# Mutations in a nanobody designed against a YraN family protein

The target is a YraN family protein from Levyella: MSTTLQGRNAEQAVAALYQEHGYQILEHNFRSRHGEIDIIAARGQTLHFIEVKARTNKRYAYPQEAVCAWKRRRLSLTALYYLVRHPYLPYAVYLFDVAEVYLQQRRIRVLQNAFPMESSRWMS

The starting nanobody, numbered sequentially along its chain: EVQLVESGGGLVQAGGSLRLSCAASGSISNRVIQRWYRQAPGKQRELVASIILGRTINYVDSVKGRFTISRDNAENTLYLQMNSLKPEDTAVYYCWDLRFSSSRNSYWGQGTQVTVSS

Structure prediction before any mutation:
């Protein structure tokens, strides 16, 4: 069983969903030495850093609990790297989203602005 | 709801110095990136200097050694010390601030004019 293939299918479905809702996809699988952001998308004045989670059953996890503190830290560091590398972005709002893909049900559940950027664990 | 207010601009002769200030409302502990940008007449806005997480400082090549970005946490103020000014430094200078927030989290100041005469 290949979780990598399931993950790529889930990511593609989420990207398509965002595009259908008027978002421009800016990045797929943006990497830093700290981690990876699955999708970066934008619409209007808002840019979204999107974590995609693939699930194989009907049981819902609590969306706020879907991304542990360590993963939130890695996503935050990678987002920071993106923002440092792109100083001319036109957006006013930068959010983290979680998109859950239920593969058997062929459903996507999106929680936009699911958690804030983690700053308390940044080294001085 | 956050306001950024620049001050300290003005007219100065080449070789002179100015210190720009950007006073901010809100909590200092939730700021991630603070920057100065400038926009000369007829040109696009350009990055001048950044502070990342209150520590990591970057400058564009054209200002290295002449400009110093700093901040004062007690007064919630970002500074740009500009020395050895050149006519090419003439521009409107803007501060910019990215914060951790549940809503709007980046902010621009209104800008302050710096004019360097030859």
């Amino acid at each position: 069983m290949s979780t990598t293939l399931q993950g790529r299918n889930a990511e593609q479905a989420v990207a398509a969903l965002y595009q259908e809702h008027g978002y421009q996809i800016l990045e797929h699988n943006f990497r830093s030495r700290h981690g990876e952001i699955d999708i970066i998308a934008a619409r209007g004045q808002t840019l979204h850093f999107i974590e995609v989670k693939a699930r194989t059953n009907k049981r819902y996890a609590y969306p706020q609990e879907a991304v542990c503190a360590w993963k939130r830290r890695r996503l935050s560091l990678t987002a920071l790297y993106y923002l440092v590398r792109h100083p001319y972005l036109p957006y006013a709002v930068y959010l983290f989203d979680v998109a859950e893909v239920y593969l058997q049900q062929r459903r996507i559940r999106v929680l936009q602005n699911a958690f804030p950027m983690e700053s308390s664990r940044w080294m001085s | 709801e956050v306001q950024l207010v620049e001050s300290g601009g003005g007219l100065v002769q080449a070789g002179g110095s100015l210190r720009l200030s950007c006073a901010a409302s809100g909590s200092i502990s939730n700021r991630v990136i603070q920057r100065w940008y400038r926009q000369a007449p007829g040109k696009q806005r350009e990055l001048v200097a950044s502070i990342i997480l209150g520590r990591t400082i970057n400058y564009v090549d054209s200002v290295k050694g002449r400009f110093t970005i700093s901040r004062d946490n007690a007064e919630n103020t970002l500074y740009l010390q500009m020395n050895s000014l050149k006519p090419e430094d003439t521009a409107v200078y803007y501060c910019w601030d990215l914060r951790f927030s549940s809503s709007r989290n980046s902010y621009w100041g209104q800008g302050t004019q710096v004019t360097v005469s030859s």

All structures and effects described here are unverified predictions from a structural model, not measurements.

## S to L at position 102

Binder S102, in CDR3, hydrogen-bonds through its backbone to target N113. Changing it to L is likely neutral for binding. The leucine keeps that bond, which needs no particular side chain, and adds a contact with target P116 that brings no evident benefit. The starting sequence remains the working design.

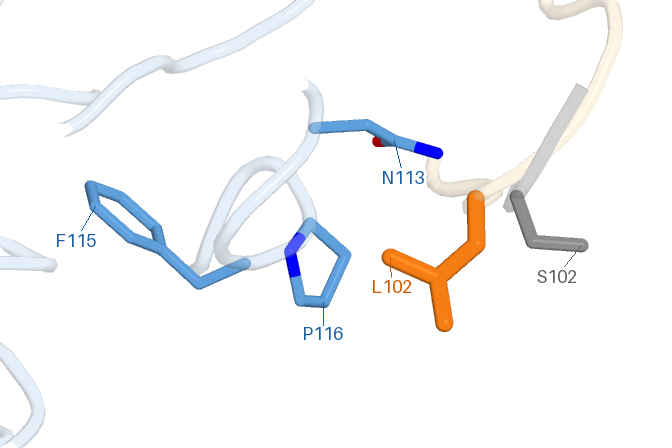
S to L at position 102 beside target N113, F115 and P116, with the old side chain gray, the new one orange and target residues blue. Here and below, any dashes link polar atoms that lie close in one sampled model; the discussion ignores those that don't recur across predictions.

## R to L at position 35, S to N at 102 and R to L at 104

Binder R35, in CDR1, hydrogen-bonds to the backbone of target L83 and lies against P87. Binder S102 has its bond to target N113, while R104 only grazes target A92 and V93.

Following these mutations, the complex shows greatly impaired predicted binding, and they are dropped. The model cannot place the binder reliably. Leucine cannot supply the side-chain hydrogen bond of R35, a plausible cause, though the other mutations may contribute.

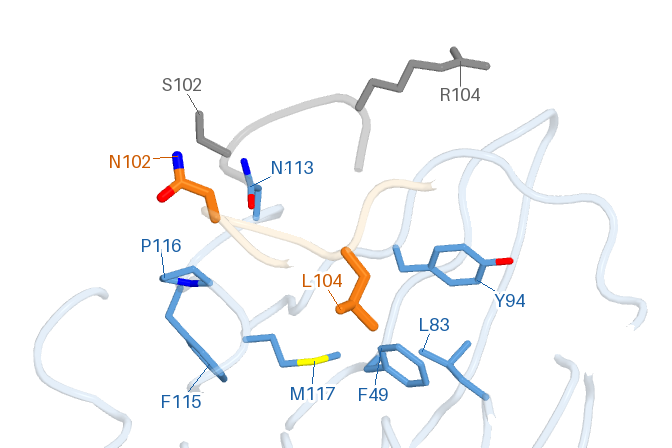
R to L at position 104 and S to N at 102, overlaid on the earlier pose near target Y94, N113, P116 and M117.

## R to Q at position 35 and S to E at 106

Binder R35 reaches target L83 and P87, and S106, in CDR3, sits against target A92, bonding to its backbone through both main chain and side chain.

The complex bearing Q35 and E106 is likely far looser than with the working design, which is kept. No dependable pose emerges. Glutamine may be too short to replace arginine, and glutamate cannot donate a hydrogen bond as the serine hydroxyl does. Either could be responsible.

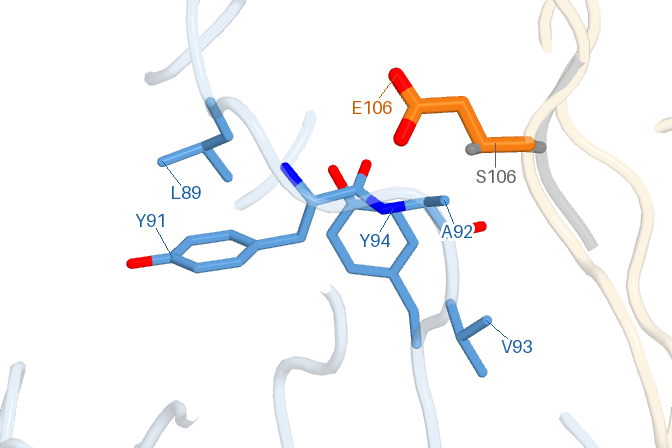
S to E at position 106, overlaid on the earlier pose near target Y91, A92, V93 and Y94.

## I to Q at position 33 and S to G at 106

Binder I33, in CDR1, rests on L80 of a target helix, while S106 bonds to target A92.

The predicted effect of this pair on target engagement is a large reduction, and it is discarded. The binding geometry becomes uncertain. Glutamine brings a polar amide to a hydrophobic contact, and glycine removes a hydroxyl while loosening the chain, so both are possible causes.

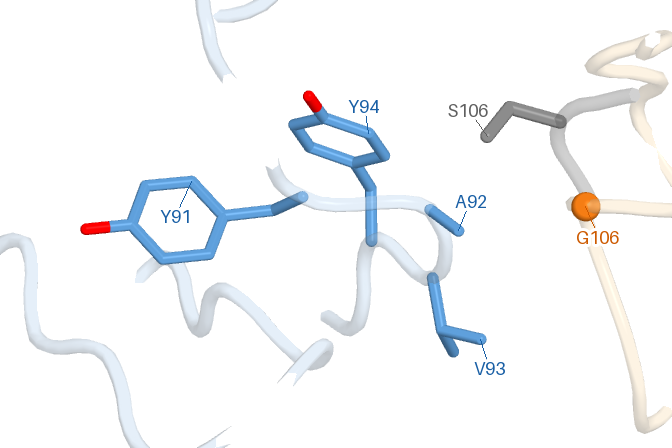
S to G at position 106, with target Y91, A92, V93 and Y94.

## R to K at position 55 and N to S at 105

Binder R55, in CDR2, has no lasting contact with the target. N105, in CDR3, hydrogen-bonds to the backbone of target Y94.

Once these mutations are made, the modelled interaction is strengthened, and this becomes the working design. K55 still makes no consistent contact. S105 keeps the bond to Y94, lies against target V93 and Y94, and pairs its backbone with that of A92. Binder S106 shifts its side-chain bond from target A92 to Y91, while V32 leaves target M117 and S102 releases N113. The smaller serine may let CDR3 settle closer to the target strand, although its effect is not separated from that of K55.

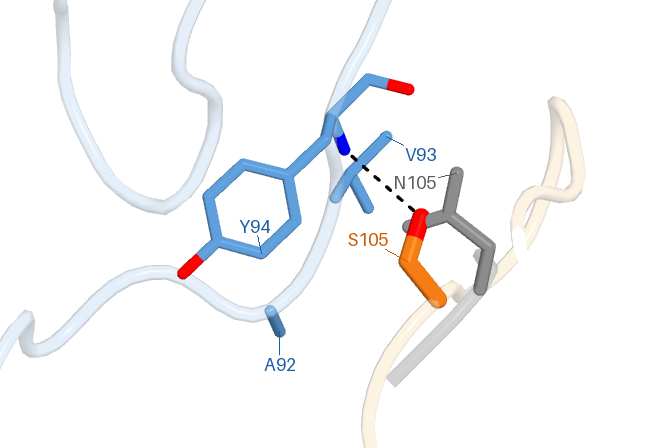
N to S at position 105, with target A92, V93 and Y94.

## V to F at position 32, I to V at 52 and S to Y at 106

In the working design, binder V32 in CDR1 touches target L80 and W122, and I52 in CDR2 touches L80 and V84. Binder S106 bonds to the backbone of target Y91 and A92.

The expected consequence for complex formation is a gain, and all three mutations are carried forward. F32 spans target L80, M117, E118 and S119. Y106 bonds to the Y91 backbone and lies along Y91, A92 and Y94, while V52 retains only V84. Elsewhere, binder L98 picks up target L83 as I33 loses it. The broad aromatic rings plausibly bury more surface, but no mutation can be credited individually.

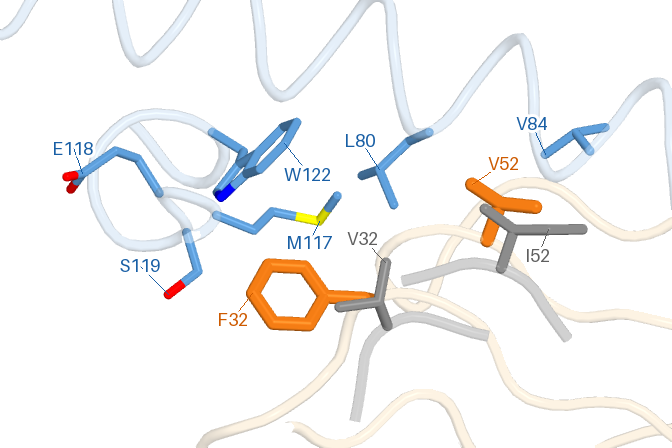
V to F at position 32 and I to V at 52, with target L80, V84, M117, E118, S119 and W122.

## V to L at position 52

Binder V52 touches only V84 on the target helix. Changing it to L is likely beneficial for binding, and the result becomes the working design.

L52 reaches target L80, Y81 and V84, and binder I33 also gains contact with V84. Since this mutation is made alone, the improvement can be assigned to it. Leucine is longer than valine and branches farther from the backbone, which probably lets it cover more of this hydrophobic face.

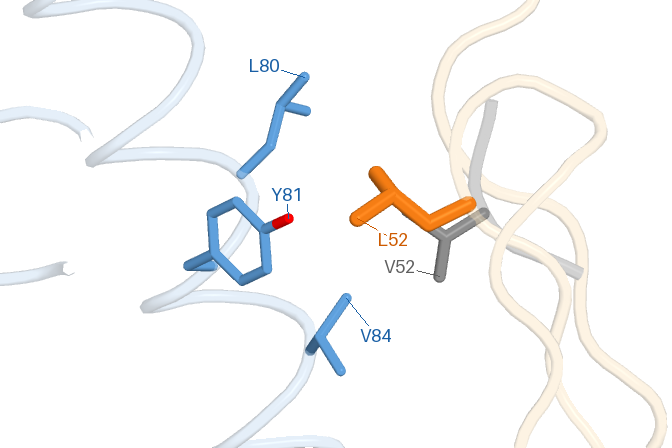
V to L at position 52, with target L80, Y81 and V84.

## F to L at position 100 and Y to R at 106

Binder F100, in CDR3, leans on target M117. Y106 covers target Y91, A92 and Y94 and bonds to the Y91 backbone.

Following these mutations, the complex shows impaired predicted binding, so neither is kept. L100 touches target P116 and M117. R106 stays against A92 and bonds to the backbone of P90 and A92, but gives up Y91 and Y94. Binder I33 also loses target V84. The new hydrogen bonds may not repay the lost aromatic contacts, though L100 could share the cost.

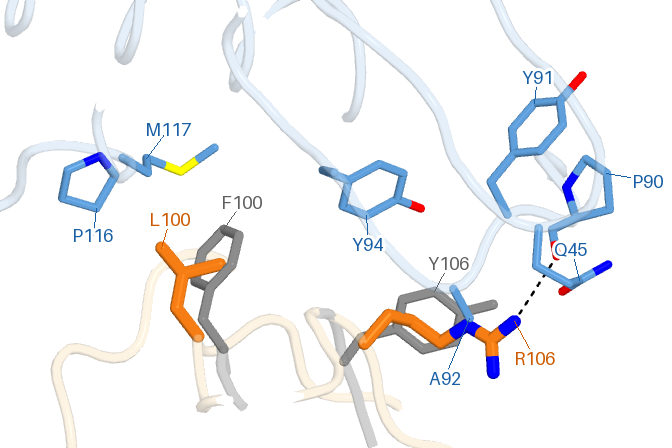
Y to R at position 106 and F to L at 100, with target P90, Y91, A92, Y94, P116 and M117.

## F to V at position 32, L to G at 52 and L to W at 53

All three binder residues meet target L80. F32 also reaches M117 and E118, L52 reaches Y81 and V84, and L53 reaches M123.

The complex bearing these mutations is likely much looser, and the working design stands. The model finds no convincing arrangement. Valine and glycine remove hydrophobic surface around L80, and tryptophan may crowd the adjoining space, but their effects cannot be separated.

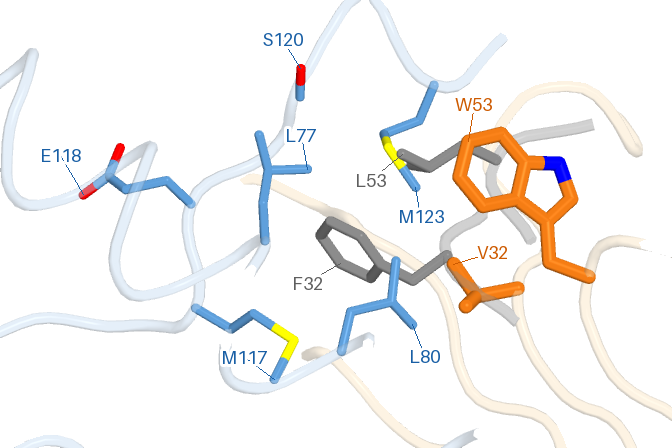
F to V at position 32 and L to W at 53, with target L77, L80, M117, E118, S120 and M123.

## L to I at position 52, L to I at 98 and S to T at 105

Binder L52 covers target L80, Y81 and V84. L98, in CDR3, touches target Y94, and S105 runs along A92, V93 and Y94.

Predicted engagement of the target is sharply reduced, and the mutations are set aside. There is no trustworthy pose to inspect. Each substitution looks conservative but adds a branch next to the backbone, which one or more of these sites may accommodate poorly. Position 52 held isoleucine at the start, so that residue is not inherently incompatible with a modelled complex.

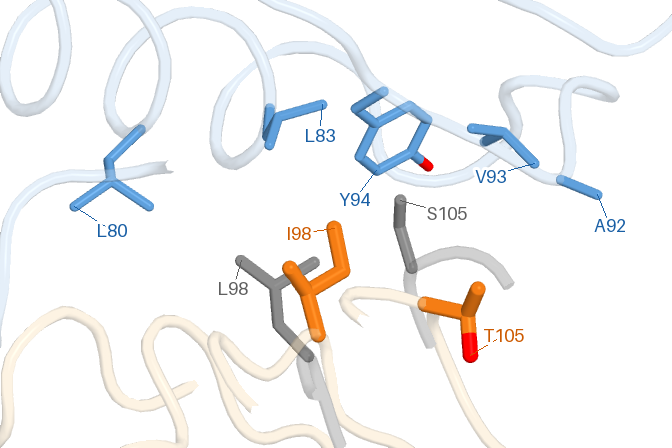
S to T at position 105 and L to I at 98, overlaid on the earlier pose near target L80, L83, A92, V93 and Y94.

## R to L at position 35 and L to F at 53

Binder R35 holds target L83 and P87, while L53 lies against target L80 and M123.

Once both are changed, the modelled interaction is severely undermined, and the working design is retained. The binder's placement is unresolved. Every design replacing R35 has fared this way, suggesting that its long, hydrogen-bonding side chain matters. It is never changed alone, however, and F53 may also be too bulky.

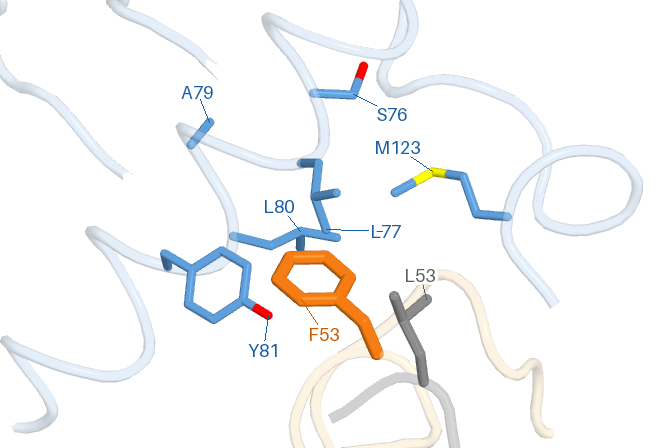
L to F at position 53, overlaid on the earlier pose near target L77, L80, Y81 and M123.

## N to Q at position 30, L to I at 52 and Y to F at 106

Binder N30, in CDR1, bonds to the backbone of target S120. L52 touches target L80, Y81 and V84, and Y106 both covers the Y91 region and bonds to its backbone.

The expected consequence for complex formation is a large loss, so these mutations are left behind. Q30 moves its bond to target S119 and rests against it. I52 keeps only V84, which binder I33 no longer touches. F106 preserves the ring contacts but, lacking a hydroxyl, loses the bond to Y91. Thinner helix coverage and the missing bond plausibly add up.

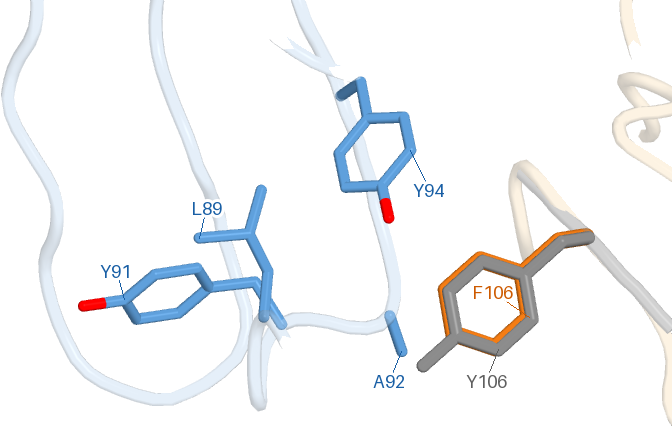
Y to F at position 106, with target L89, Y91, A92 and Y94.

## S to G at position 105

Binder S105 pairs with the backbone of target A92, touches V93 and Y94, and bonds to the Y94 backbone. Changing it to G is likely detrimental to binding, and serine stays.

Glycine keeps only the A92 pairing. Binder F100 gains contacts with target L83, Y94 and F96, evidently without making up the difference. The loss probably reflects the missing side chain's hold on the strand, perhaps together with greater loop flexibility.

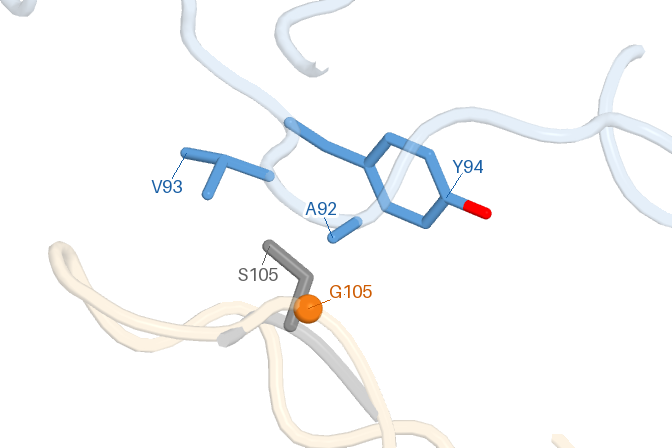
S to G at position 105, with target A92, V93 and Y94.

## R to G at position 31, L to F at 52 and S to G at 105

Binder R31, in CDR1, only brushes target S120. L52 sits on the target helix, and S105 holds the stretch from A92 to Y94.

Following these mutations, predicted binding is greatly impaired, and none is adopted. The model settles on no clear pose. G105 is unfavorable alone, but the larger drop here suggests an added cost from a bulky F52, a flexible G31 or both.

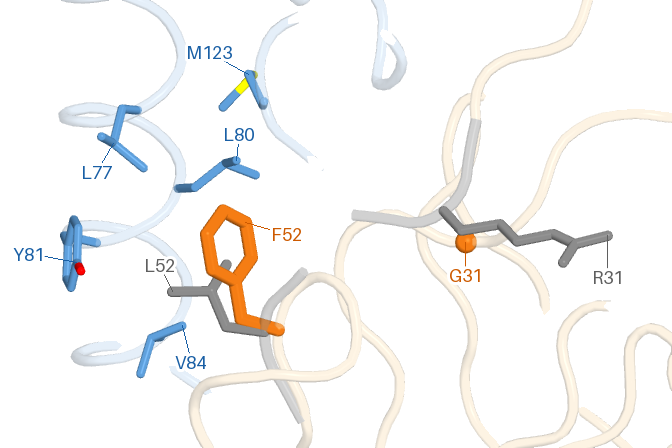
L to F at position 52 and R to G at 31, overlaid on the earlier pose near target L77, L80, Y81, V84 and M123.

## S to D at position 29, L to I at 98 and S to Q at 105

Binder S29, in CDR1, makes no persistent target contact. L98 touches target Y94, and S105 engages A92, V93 and Y94.

The complex bearing these mutations is likely about as tight as with the working design, which remains unchanged. D29 has no stable contact either, and I98 still meets Y94. Q105 keeps the V93 contact and the Y94 bond but loses the A92 pairing. Binder I33 gains target L83 and F100 gains L80 and L83, while L53 loses M123 and Y106 no longer lies against Y91. These shifts may cancel. I98 is tolerated here, so it seems unlikely to explain by itself the earlier loss alongside I52 and T105.

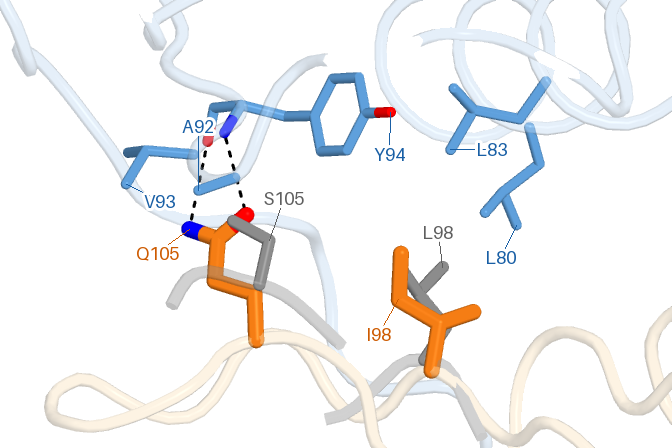
S to Q at position 105 and L to I at 98, with target L80, L83, A92, V93 and Y94.

## The final design

The best design overall is the one reached with V to L at position 52: EVQLVESGGGLVQAGGSLRLSCAASGSISNRFIQRWYRQAPGKQRELVASILLGKTINYVDSVKGRFTISRDNAENTLYLQMNSLKPEDTAVYYCWDLRFSSSRSYYWGQGTQVTVSS

It differs from the start by V to F at position 32, I to L at 52, R to K at 55, N to S at 105 and S to Y at 106. It is predicted to bind far better than the start, with a confidently modelled interface.

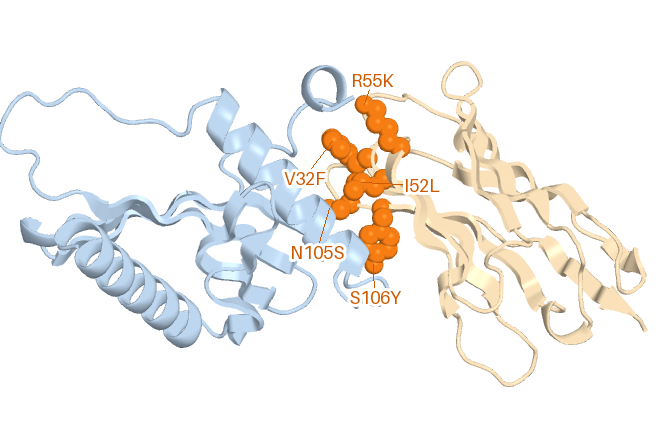
The final complex, with the target pale blue, the binder pale orange and side chains that differ from the start as orange spheres.

## What this target wants from a binder

The predictions favor well-fitted hydrophobic side chains over the target helix at L80, Y81 and V84, supplied by binder F32, I33, L52 and L53. Leucine at 52 has the most direct support. Binder F32 and F100 extend this coverage to target M117, and N30 bonds to the backbone of S120.

At target L83, P87 and Y88, the favored designs retain binder R35, with its long reach to the L83 backbone. Framework Y37 and L47 also contact this loop, though neither is varied.

Along target Y91 to Y94, the predictions favor a hydrogen-bonding side chain at binder position 105, serine or possibly glutamine. They also favor tyrosine at 106, offering both ring and hydroxyl, and leucine or isoleucine at 98 against target Y94.

The clearest thing to avoid is glycine at 105. Replacing R35, making 33 polar, putting aromatics at 52 or 53, and exchanging Y106 for R or F all accompany predicted losses, though only in combination with other mutations.